Mutating a minibinder against a restriction-modification M subunit

The target was a bacterial protein containing the N-terminal domain of a type I restriction-modification system M subunit, and the sequence used may cover only one domain. Its site was mostly helical, with a hydrophobic patch bordered by basic side chains.

Target sequence: MNTENHSQTAAFLWSIADLLRGDFKQSQYGRIILPFTLLRRMECVLEPTKEAVIRESYAQEGRPDLVRERLLLRASGQQFFNASKLTLGTLSDTQTAADLMSYVQSFSKDAREIFEHFHFEDFVQQLSSANLLYQVVQRFAATDLSPERISNFGMGIIFE

Starting design, a 70-residue minibinder: MKKEIEEIDKILDELDEILQEGIDMLFKAWNGNPNATDKEVLEYIRAFAYISSVQTELDKYQDFLKRKAQ

Structure prediction before any mutation:
């Protein structure tokens, strides 16, 4: 209820908006922040089973897609998976856009389609052209959105 | 022509407010249930992705209008 909430969520979202100011219109902020927020949340949720999914991906190489997907979903323990070895924190600073899109393309089909609907690649390229992509990625990579830590982001007013 | 460009700006801002409310809704859902990654959350996100797509098409049309107005 307090508009003066200095929660980690409010400070984080203000820091992203400040990075975008000058290169993007305010009406573009949601279109950038929302998919990146989702991406980081999914990464945090998948982290506990990441090694198991990667091992299963190698073990099931060459199997029919339906079988492989079912086994990877089971290994992830979620309704989605990511078979990439990458994390947002390990993307190269010289190939950030290519690494990020490779990471997104390694999601299970239903999750991958969400990023397609956001036109995420277009914004990744725009951020790269503005020399902001790596900074934005690093800001989200440093934010712990895991189920264990999410309460540290209070439910403050974010864009008032 | 200038009026149309300004009207599109207003629409883009209104749609962005909806996306920002979507971010607030996600954090509320996750704080109320830290394991909320179920199908319902993903369906809400899909709806916001559609709004994002509409904004992108409006941006393209607005850019066209700006070029015709110079």
């Amino acid at each position: 209820m307090n508009t003066e909430n200095h929660s980690q969520t409010a400070a984080f979202l203000w820091s992203i908006a400040d990075l975008l100011r000058g290169d993007f219109k305010q009406s573009q902020y949601g279109r950038i922040i929302l998919p990146f927020t989702l991406l980081r949340r999914m990464e945090c949720v998948l982290e506990p089973t990441k090694e198991a999914v990667i091992r299963e991906s190698y073990a099931q190489e060459g199997r029919p897609d339906l079988v492989r997907e079912r086994l990877l979903l089971r290994a992830s323990g979620q309704q989605f998976f990511n078979a990439s070895k990458l994390t947002l924190g390990t993307l190269s600073d010289t190939q950030t856009a290519a690494d990020l899109m490779s990471y997104v393309q390694s999601f299970s089909k239903d999750a991958r389609e969400i990023f397609e609907h956001f036109h995420f690649e277009d914004f990744v390229q725009q951020l790269s052209s503005a020399n902001l992509l790596y900074q934005v990625v690093q800001r989200f990579a440093a934010t712990d959105l895991s189920p264990e830590r999410i309460s540290n982001f209070g439910m403050g007013i974010i864009f008032e | 022509m200038k009026k149309e460009i300004e009207e599109i700006d207003k629409i883009l801002d209104e749609l962005d407010e909806i996306l920002q409310e979507g971010i607030d809704m996600l954090f509320k859902a996750w704080n109320g249930n830290p394991n909320a990654t179920d199908k319902e959350v993903l369906e809400y996100i899909r709806a916001f992705a559609y709004i994002s797509s509409v904004q992108t098409e409006l941006d393209k049309y607005q850019d066209f209008l700006k070029r015709k107005a110079q």

Every structure and binding outcome here was computed, and nothing was measured.

The starting binder presented two helices to the target. From the first, Asp16 met target Ser27 and Gly30, while Leu19, Ile23, Phe27 and Trp30 formed a hydrophobic stripe. From the second, Ile45, Phe48, Ala49 and Ser52 covered target Leu34, Leu38 and Phe118, and Gln55, Asp59 and Gln62 made polar contacts around target Lys25 and Arg31. A script made each candidate by mutating the template, meaning the best design so far.

Candidate 1 carried N33D, and with this mutation binding was predicted to be poorer. Neither asparagine nor aspartate at this binder loop position held a steady target contact. Elsewhere, binder Phe27 left target Phe153 and binder Thr37 lost its hydrogen bond to target Gln78, so the added charge may have acted indirectly.

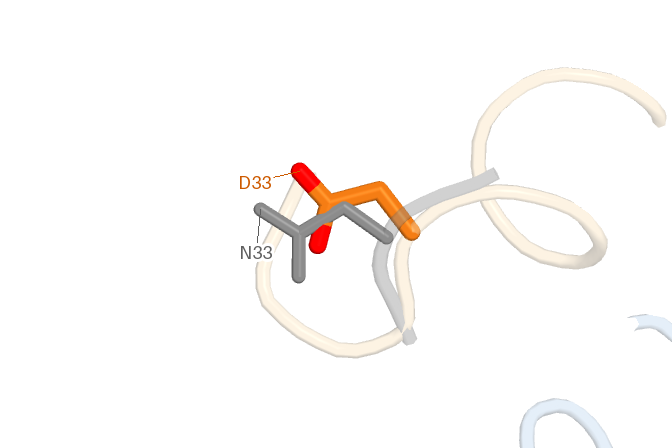
N33D, with no target residue near enough to draw; close-ups show the old side chain in gray, the new in orange and any target residues in blue. Here and below, any dashes link polar atoms that lie close in one sampled model; only those that persist from model to model count as bonds in the text.

Candidate 2, the L12F, R46E and D59T variant, was predicted to be a far weaker binder than the template. It could not be placed reliably on the target. In the template, Leu12 had grazed target Lys25 and Ser27, Arg46 had rested on target Ile114, and Asp59 had formed salt bridges with target Lys25 and Arg31. Threonine cannot make those bridges, a plausible cost, although no mutation was isolated.

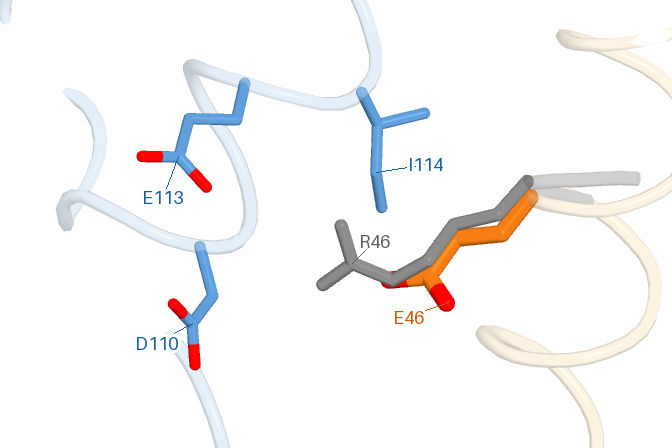
R46E with target Asp110, Glu113 and Ile114.

For candidate 3, the computed effect of D9S, Q20T and K28M was a large drop in target engagement. All lay in the first helix. Position 9 had no steady contact before or after, while the changes at 20 and 28 gave up packing against target Phe159 and Met155, respectively. The binder shifted, and its Asp16 lost hold of target Ser27 and Gly30.

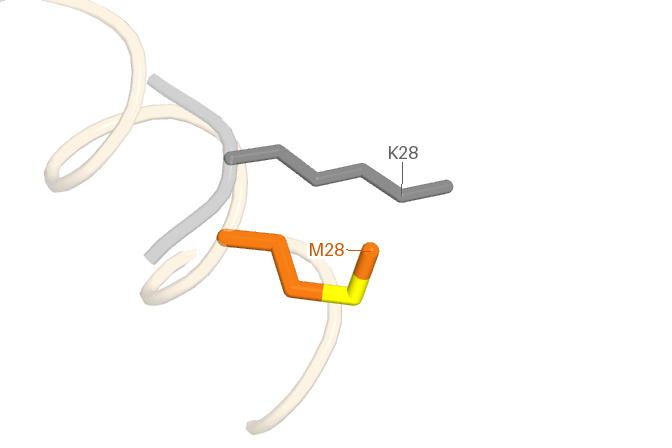
K28M, with the old binder overlaid on the new pose and no target residue in range.

Candidate 4, bearing D16Y, S52L and T56L, was expected to stick far less well than the template. No dependable pose emerged. Binder Asp16 had hydrogen bonded to the backbone of target Gly30, Ser52 had sat against target Arg31 and Phe118, and Thr56 had only skimmed the surface. All three replacements were bulkier, so crowding was a possible cause.

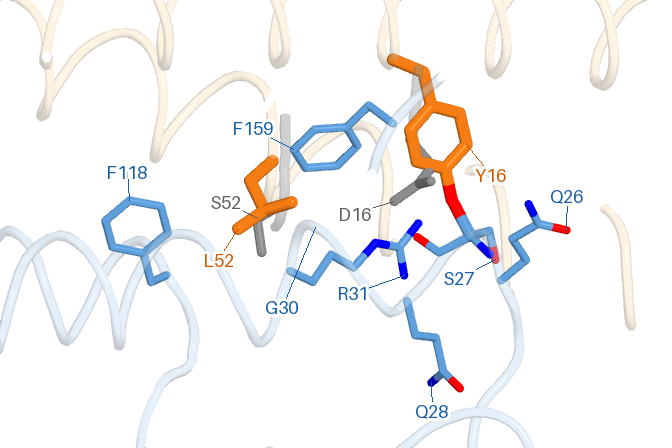
D16Y and S52L with target residues including Ser27, Gly30, Arg31 and Phe118.

In candidate 5, K28A, I45L and T56I decreased binding, according to the structural model. Ala28 no longer reached target Met155, and Leu45 kept target Leu38 but lost Phe118. Ile56 settled against target His119, and binder Phe48 and Ser53 gained contacts nearby, while binder Thr37 lost target Val45 and Gln78. The gains apparently did not cover the losses.

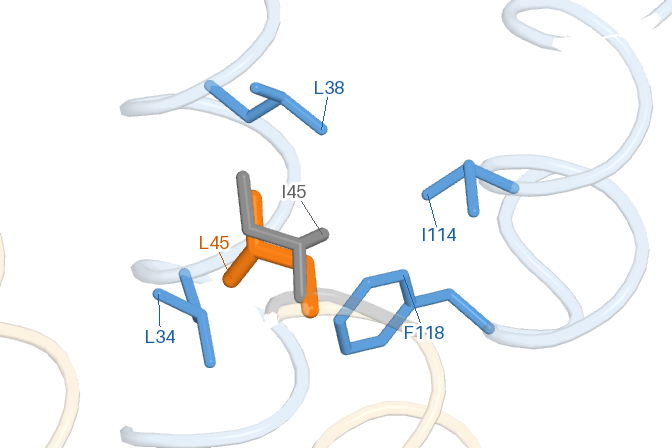
I45L with target Leu34, Leu38, Ile114 and Phe118.

With I23L alone, in candidate 6, binding was predicted to be far poorer. Ile23, in the first helix, had nestled against target Ile33 and Leu34. Leucine kept Leu34 but exchanged Ile33 for Met155 and Phe159, and the binder moved, losing its Asp16 contacts. Because the two side chains are isomers, the result suggested that branching mattered here as well as hydrophobicity.

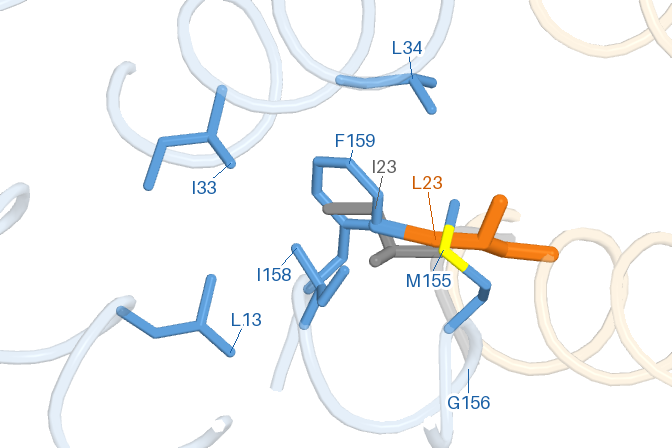
I23L with target residues including Ile33, Leu34, Met155 and Phe159.

Candidate 7, the F27L, R46Y and T56N variant, was predicted to be a stronger binder than the template. In the first helix, the smaller Leu27 kept target Thr9, Thr37 and Leu145 while releasing Ile150, Phe153 and Met155. In the second, Tyr46 retained target Ile114 and added His117, a reasonable partner for an aromatic ring. Asn56 turned a glancing contact with target Arg31 into a hydrogen bond. The credit could not be divided, and all three mutations passed into the new template.

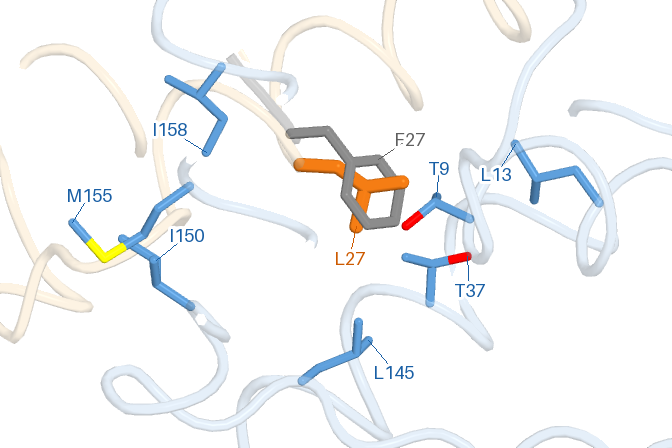
F27L with target residues including Thr9, Thr37, Leu145 and Met155.

For candidate 8, the computed effect of A36M was a large improvement in target engagement. Ala36, in the binder loop, had lain against target Val45 and Phe80, yet Met36 had no steady partner. The pose shifted: binder Asn33 and Thr37 lost target contacts, and binder Leu42 gained target Ile157. The longer side chain may have favored a different seating, but the contacts did not explain so large a gain. A36M was carried forward in the template.

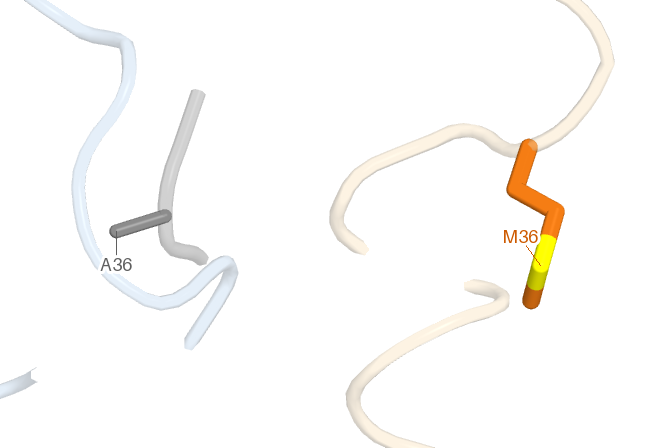
A36M, with the old binder overlaid on the new pose and no target residue in range.

Candidate 9, bearing Q62I, was expected to stick about as well as the template. Isoleucine, late in the second helix, could not keep the glutamine's hydrogen bond to target Lys25 and found no other partner. That bond therefore seemed dispensable. The template stayed as it was.

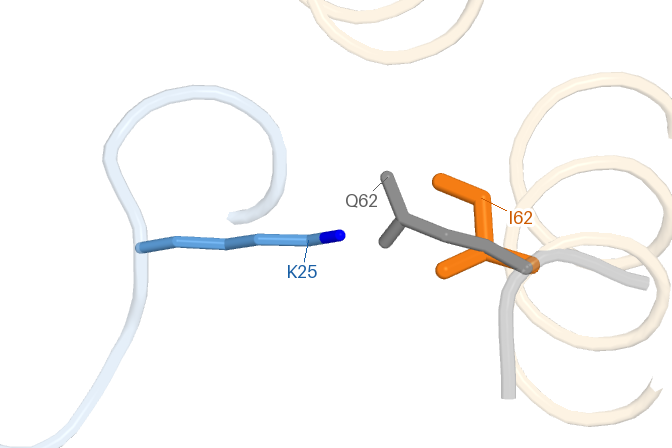
Q62I with target Lys25.

In candidate 10, L27Y greatly decreased binding, according to the model. Leu27, which in this template touched target Thr9 and Leu13, became a tyrosine that lay against target Phe159 and Glu160 and hydrogen bonded to the Phe159 backbone. The binder shifted and its Asp16 contacts disappeared. The larger, hydroxyl-bearing ring probably did not suit the space leucine had filled.

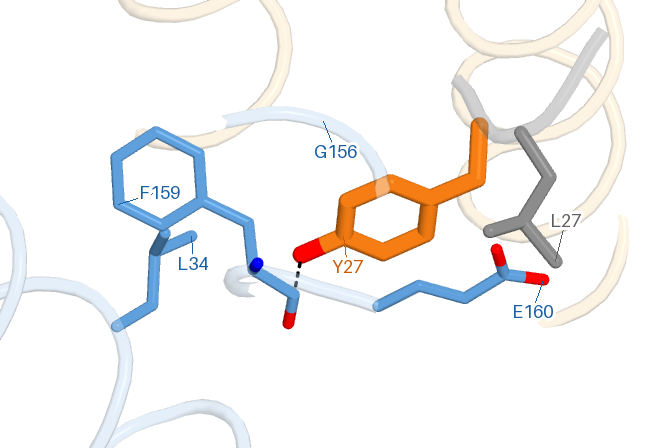
L27Y with target Leu34, Gly156, Phe159 and Glu160, the old binder overlaid on the new pose.

With D16E, K39A and L42A, in candidate 11, binding was predicted to be far poorer. Glu16 lost target Ser27 and Gly30. Early in the second helix, Ala39 lost a faint contact with target Ile158, and Ala42 gave up hydrophobic packing on target Ile157 and Ile158. The binder adopted a different pose, perhaps because separate parts of the interface had loosened together.

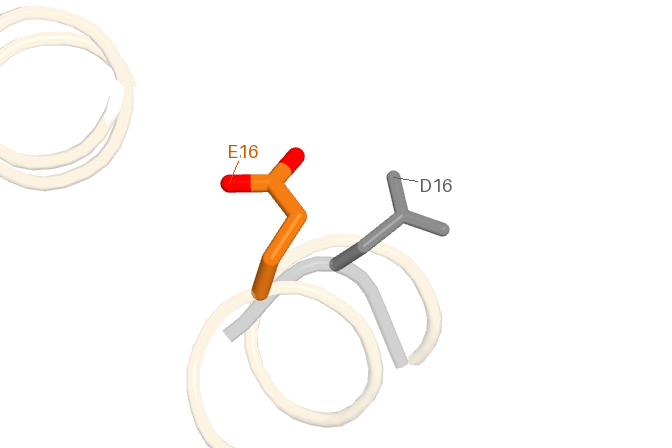
D16E, with the old binder overlaid on the new pose and no target residue in range.

Candidate 12, the N56D variant, was predicted to be a weaker binder than the template. Aspartate replaced the hydrogen bond to target Arg31 with a salt bridge and also bonded to target His119. However, binder Ser53 lost its hydrogen bonds to target His117 and His119, and binder Lys28 left target His6. The new charge pair may have come at the expense of the neighboring polar network.

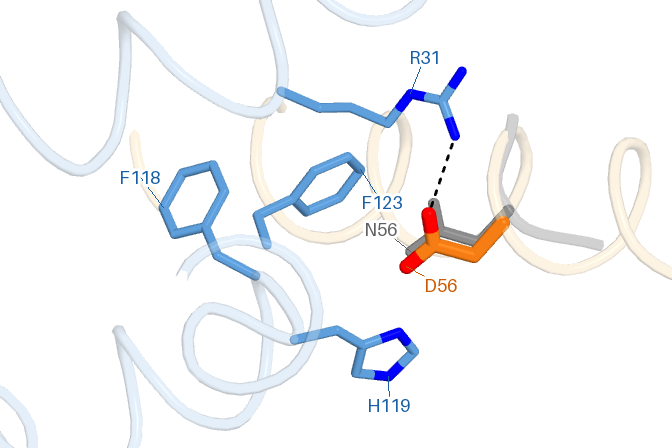
N56D with target Arg31, Phe118, His119 and Phe123.

For candidate 13, the computed effect of A49I was a large reduction in target engagement. Isoleucine touched target His117 and Phe118, just as alanine had. Although binder Leu27 gained contacts, Leu19 and Leu26 came off target Leu34, and Tyr46 came off target His117. Extra bulk in the middle of the second helix probably wedged the surfaces apart.

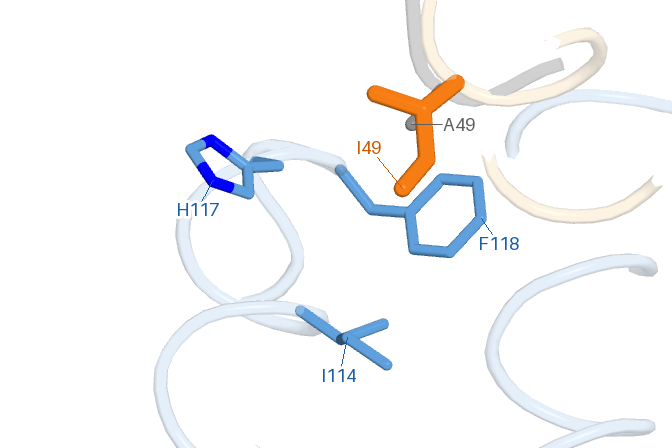
A49I with target Ile114, His117 and Phe118.

Candidate 14, bearing D59E, was expected to hold the target about as well as the template. The longer acid kept the salt bridges to target Lys25 and Arg31, suggesting some tolerance of length at this position. Binder Gln62 lost its bond to target Lys25, and binder Lys66 came close to that like charge. The mutation was not kept.

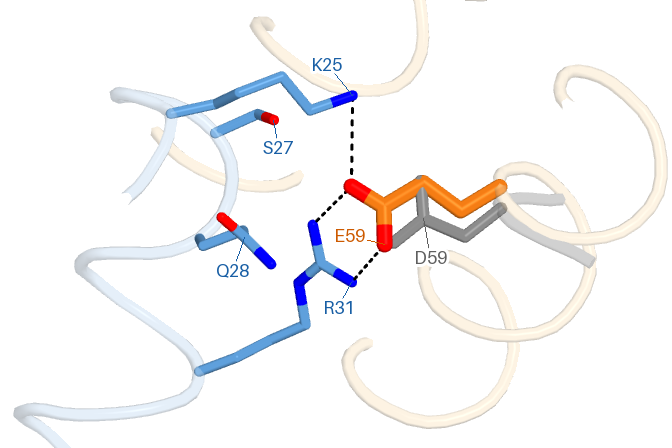
D59E with target Lys25, Ser27, Gln28 and Arg31.

In candidate 15, W30Y, N31D and K39E sharply decreased modelled binding. Trp30, near the end of the first helix, had spanned target Leu38, Arg41 and Met155, whereas tyrosine kept only Arg41. Position 31 went from brushing target Asn2 and His6 to brushing Glu148, Glu39 had no steady contact, and the pose shifted. The smaller ring was a likely contributor, but the charge changes could not be excluded.

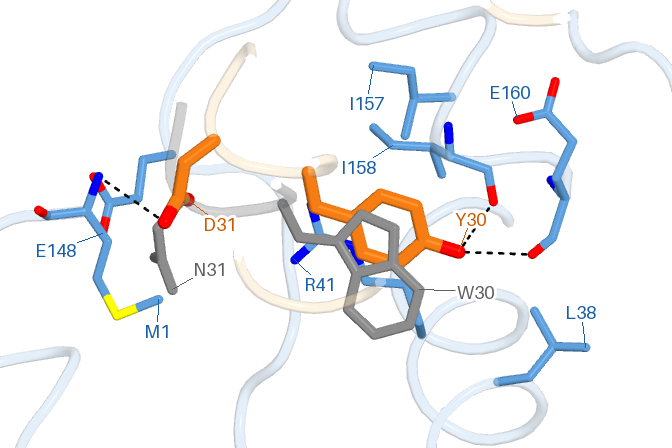
W30Y and N31D with target residues including Leu38, Arg41 and Glu148.

With D16N, L42M and N56T, in candidate 16, binding was predicted to be much poorer. Thr56 still hydrogen bonded to target Arg31 and also touched His119. But Asn16 lost target Ser27 and Gly30, Met42 traded target Ile157 and Ile158 for faint contacts with Gln79 and Ile114, and the binder sat in a different pose. The charge at position 16 may have mattered, though it was not tested alone.

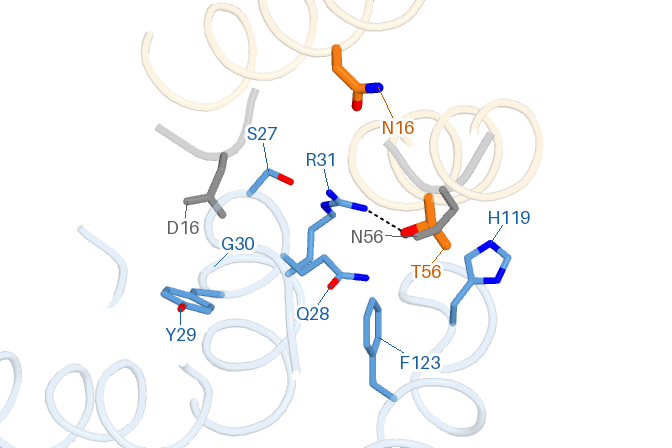
N56T and D16N with target residues including Ser27, Gly30, Arg31 and His119.

Candidate 17, the L27Q variant, was predicted to be a far weaker binder than the template. Glutamine left target Thr9 and Leu13 and only grazed Ile157 and Glu160. As the pose shifted, binder Leu26, Lys28 and Leu42 also lost contacts. Together with L27Y, this suggested that position 27 accommodated polar groups poorly.

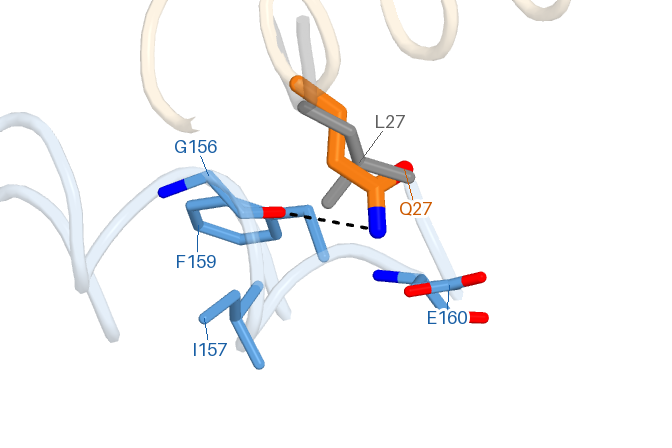
L27Q with target Gly156, Ile157, Phe159 and Glu160, the old binder overlaid on the new pose.

For candidate 18, the computed effect of D16E alone was a large loss of target engagement. Glutamate kept the charge but lost the hydrogen bond to the target Gly30 backbone, and merely skimmed Ser27 and Arg31. The binder shifted, and its Leu19 left target Gly30, Arg31 and Leu34. A backbone partner has little freedom to move, which may explain why an extra methylene was costly here but tolerated at position 59, opposite flexible side chains.

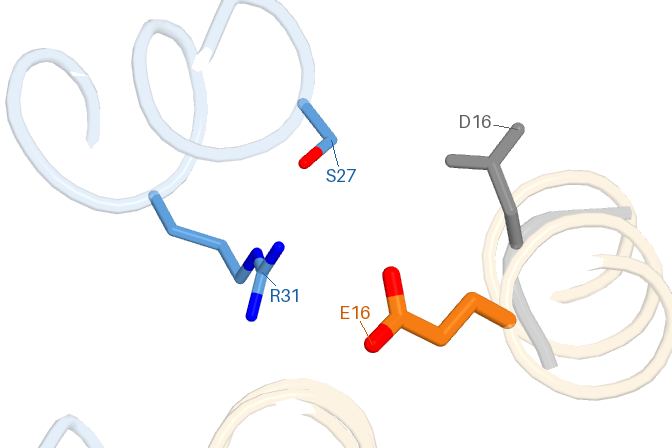
D16E with target Ser27 and Arg31, the old binder overlaid on the new pose.

Candidate 19, bearing L12V, D16E and N56D, was expected to stick far less well than the template. Its placement was too uncertain to assign new contacts. Binder Leu12 had been marginal to the interface, whereas Asp16 and Asn56 had hydrogen bonded to target Gly30 and Arg31, respectively. D16E and N56D had each lowered predicted binding alone, and the role of L12V remained unknown.

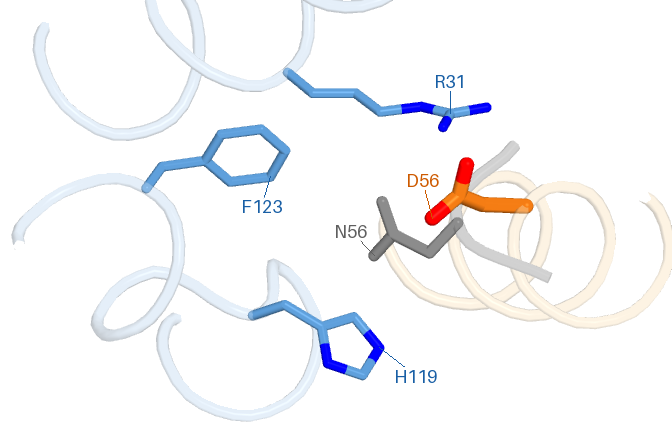
N56D with target Arg31, His119 and Phe123.

The best design overall was candidate 8, which carried F27L, A36M, R46Y and T56N. It was predicted to bind far better than the starting design, and its interface was modelled with confidence.

Final design: MKKEIEEIDKILDELDEILQEGIDMLLKAWNGNPNMTDKEVLEYIYAFAYISSVQNELDKYQDFLKRKAQ

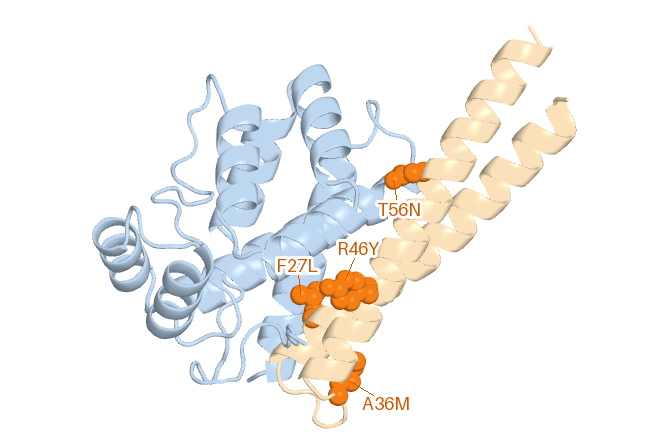
The final complex, with the target in pale blue, the binder in pale orange and side chains that differ from the start as orange spheres.

The predictions favored a binder that covered target Leu34, Leu38 and Phe118 with closely fitted hydrophobic side chains. On the first helix, the hydrophobic face comprised Leu19, a beta-branched Ile23, Leu26, a nonpolar Leu27 and probably the broad ring of Trp30. On the second, it comprised Leu42 against target Ile157 and Ile158, then Ile45, Phe48 and a small Ala49, with Ser52 close against target Phe118. Tyr46, over target Ile114 and His117, was supported only as part of a combination. Methionine was strongly favored over alanine at loop position 36, despite having no steady contact.

At the polar edge, the predictions favored aspartate at binder position 16 for the target Gly30 backbone, a neutral Asn56 beside Gln55 for target Arg31, and Ser53 bonded to target His117 and His119. Either acid served at position 59 opposite target Lys25 and Arg31, and Gln62 appeared replaceable. They disfavored lengthening Asp16, moving the branch of Ile23, placing polar groups at 27, enlarging Ala49 and putting an acid at 56, even where the mutation brought new contacts of its own.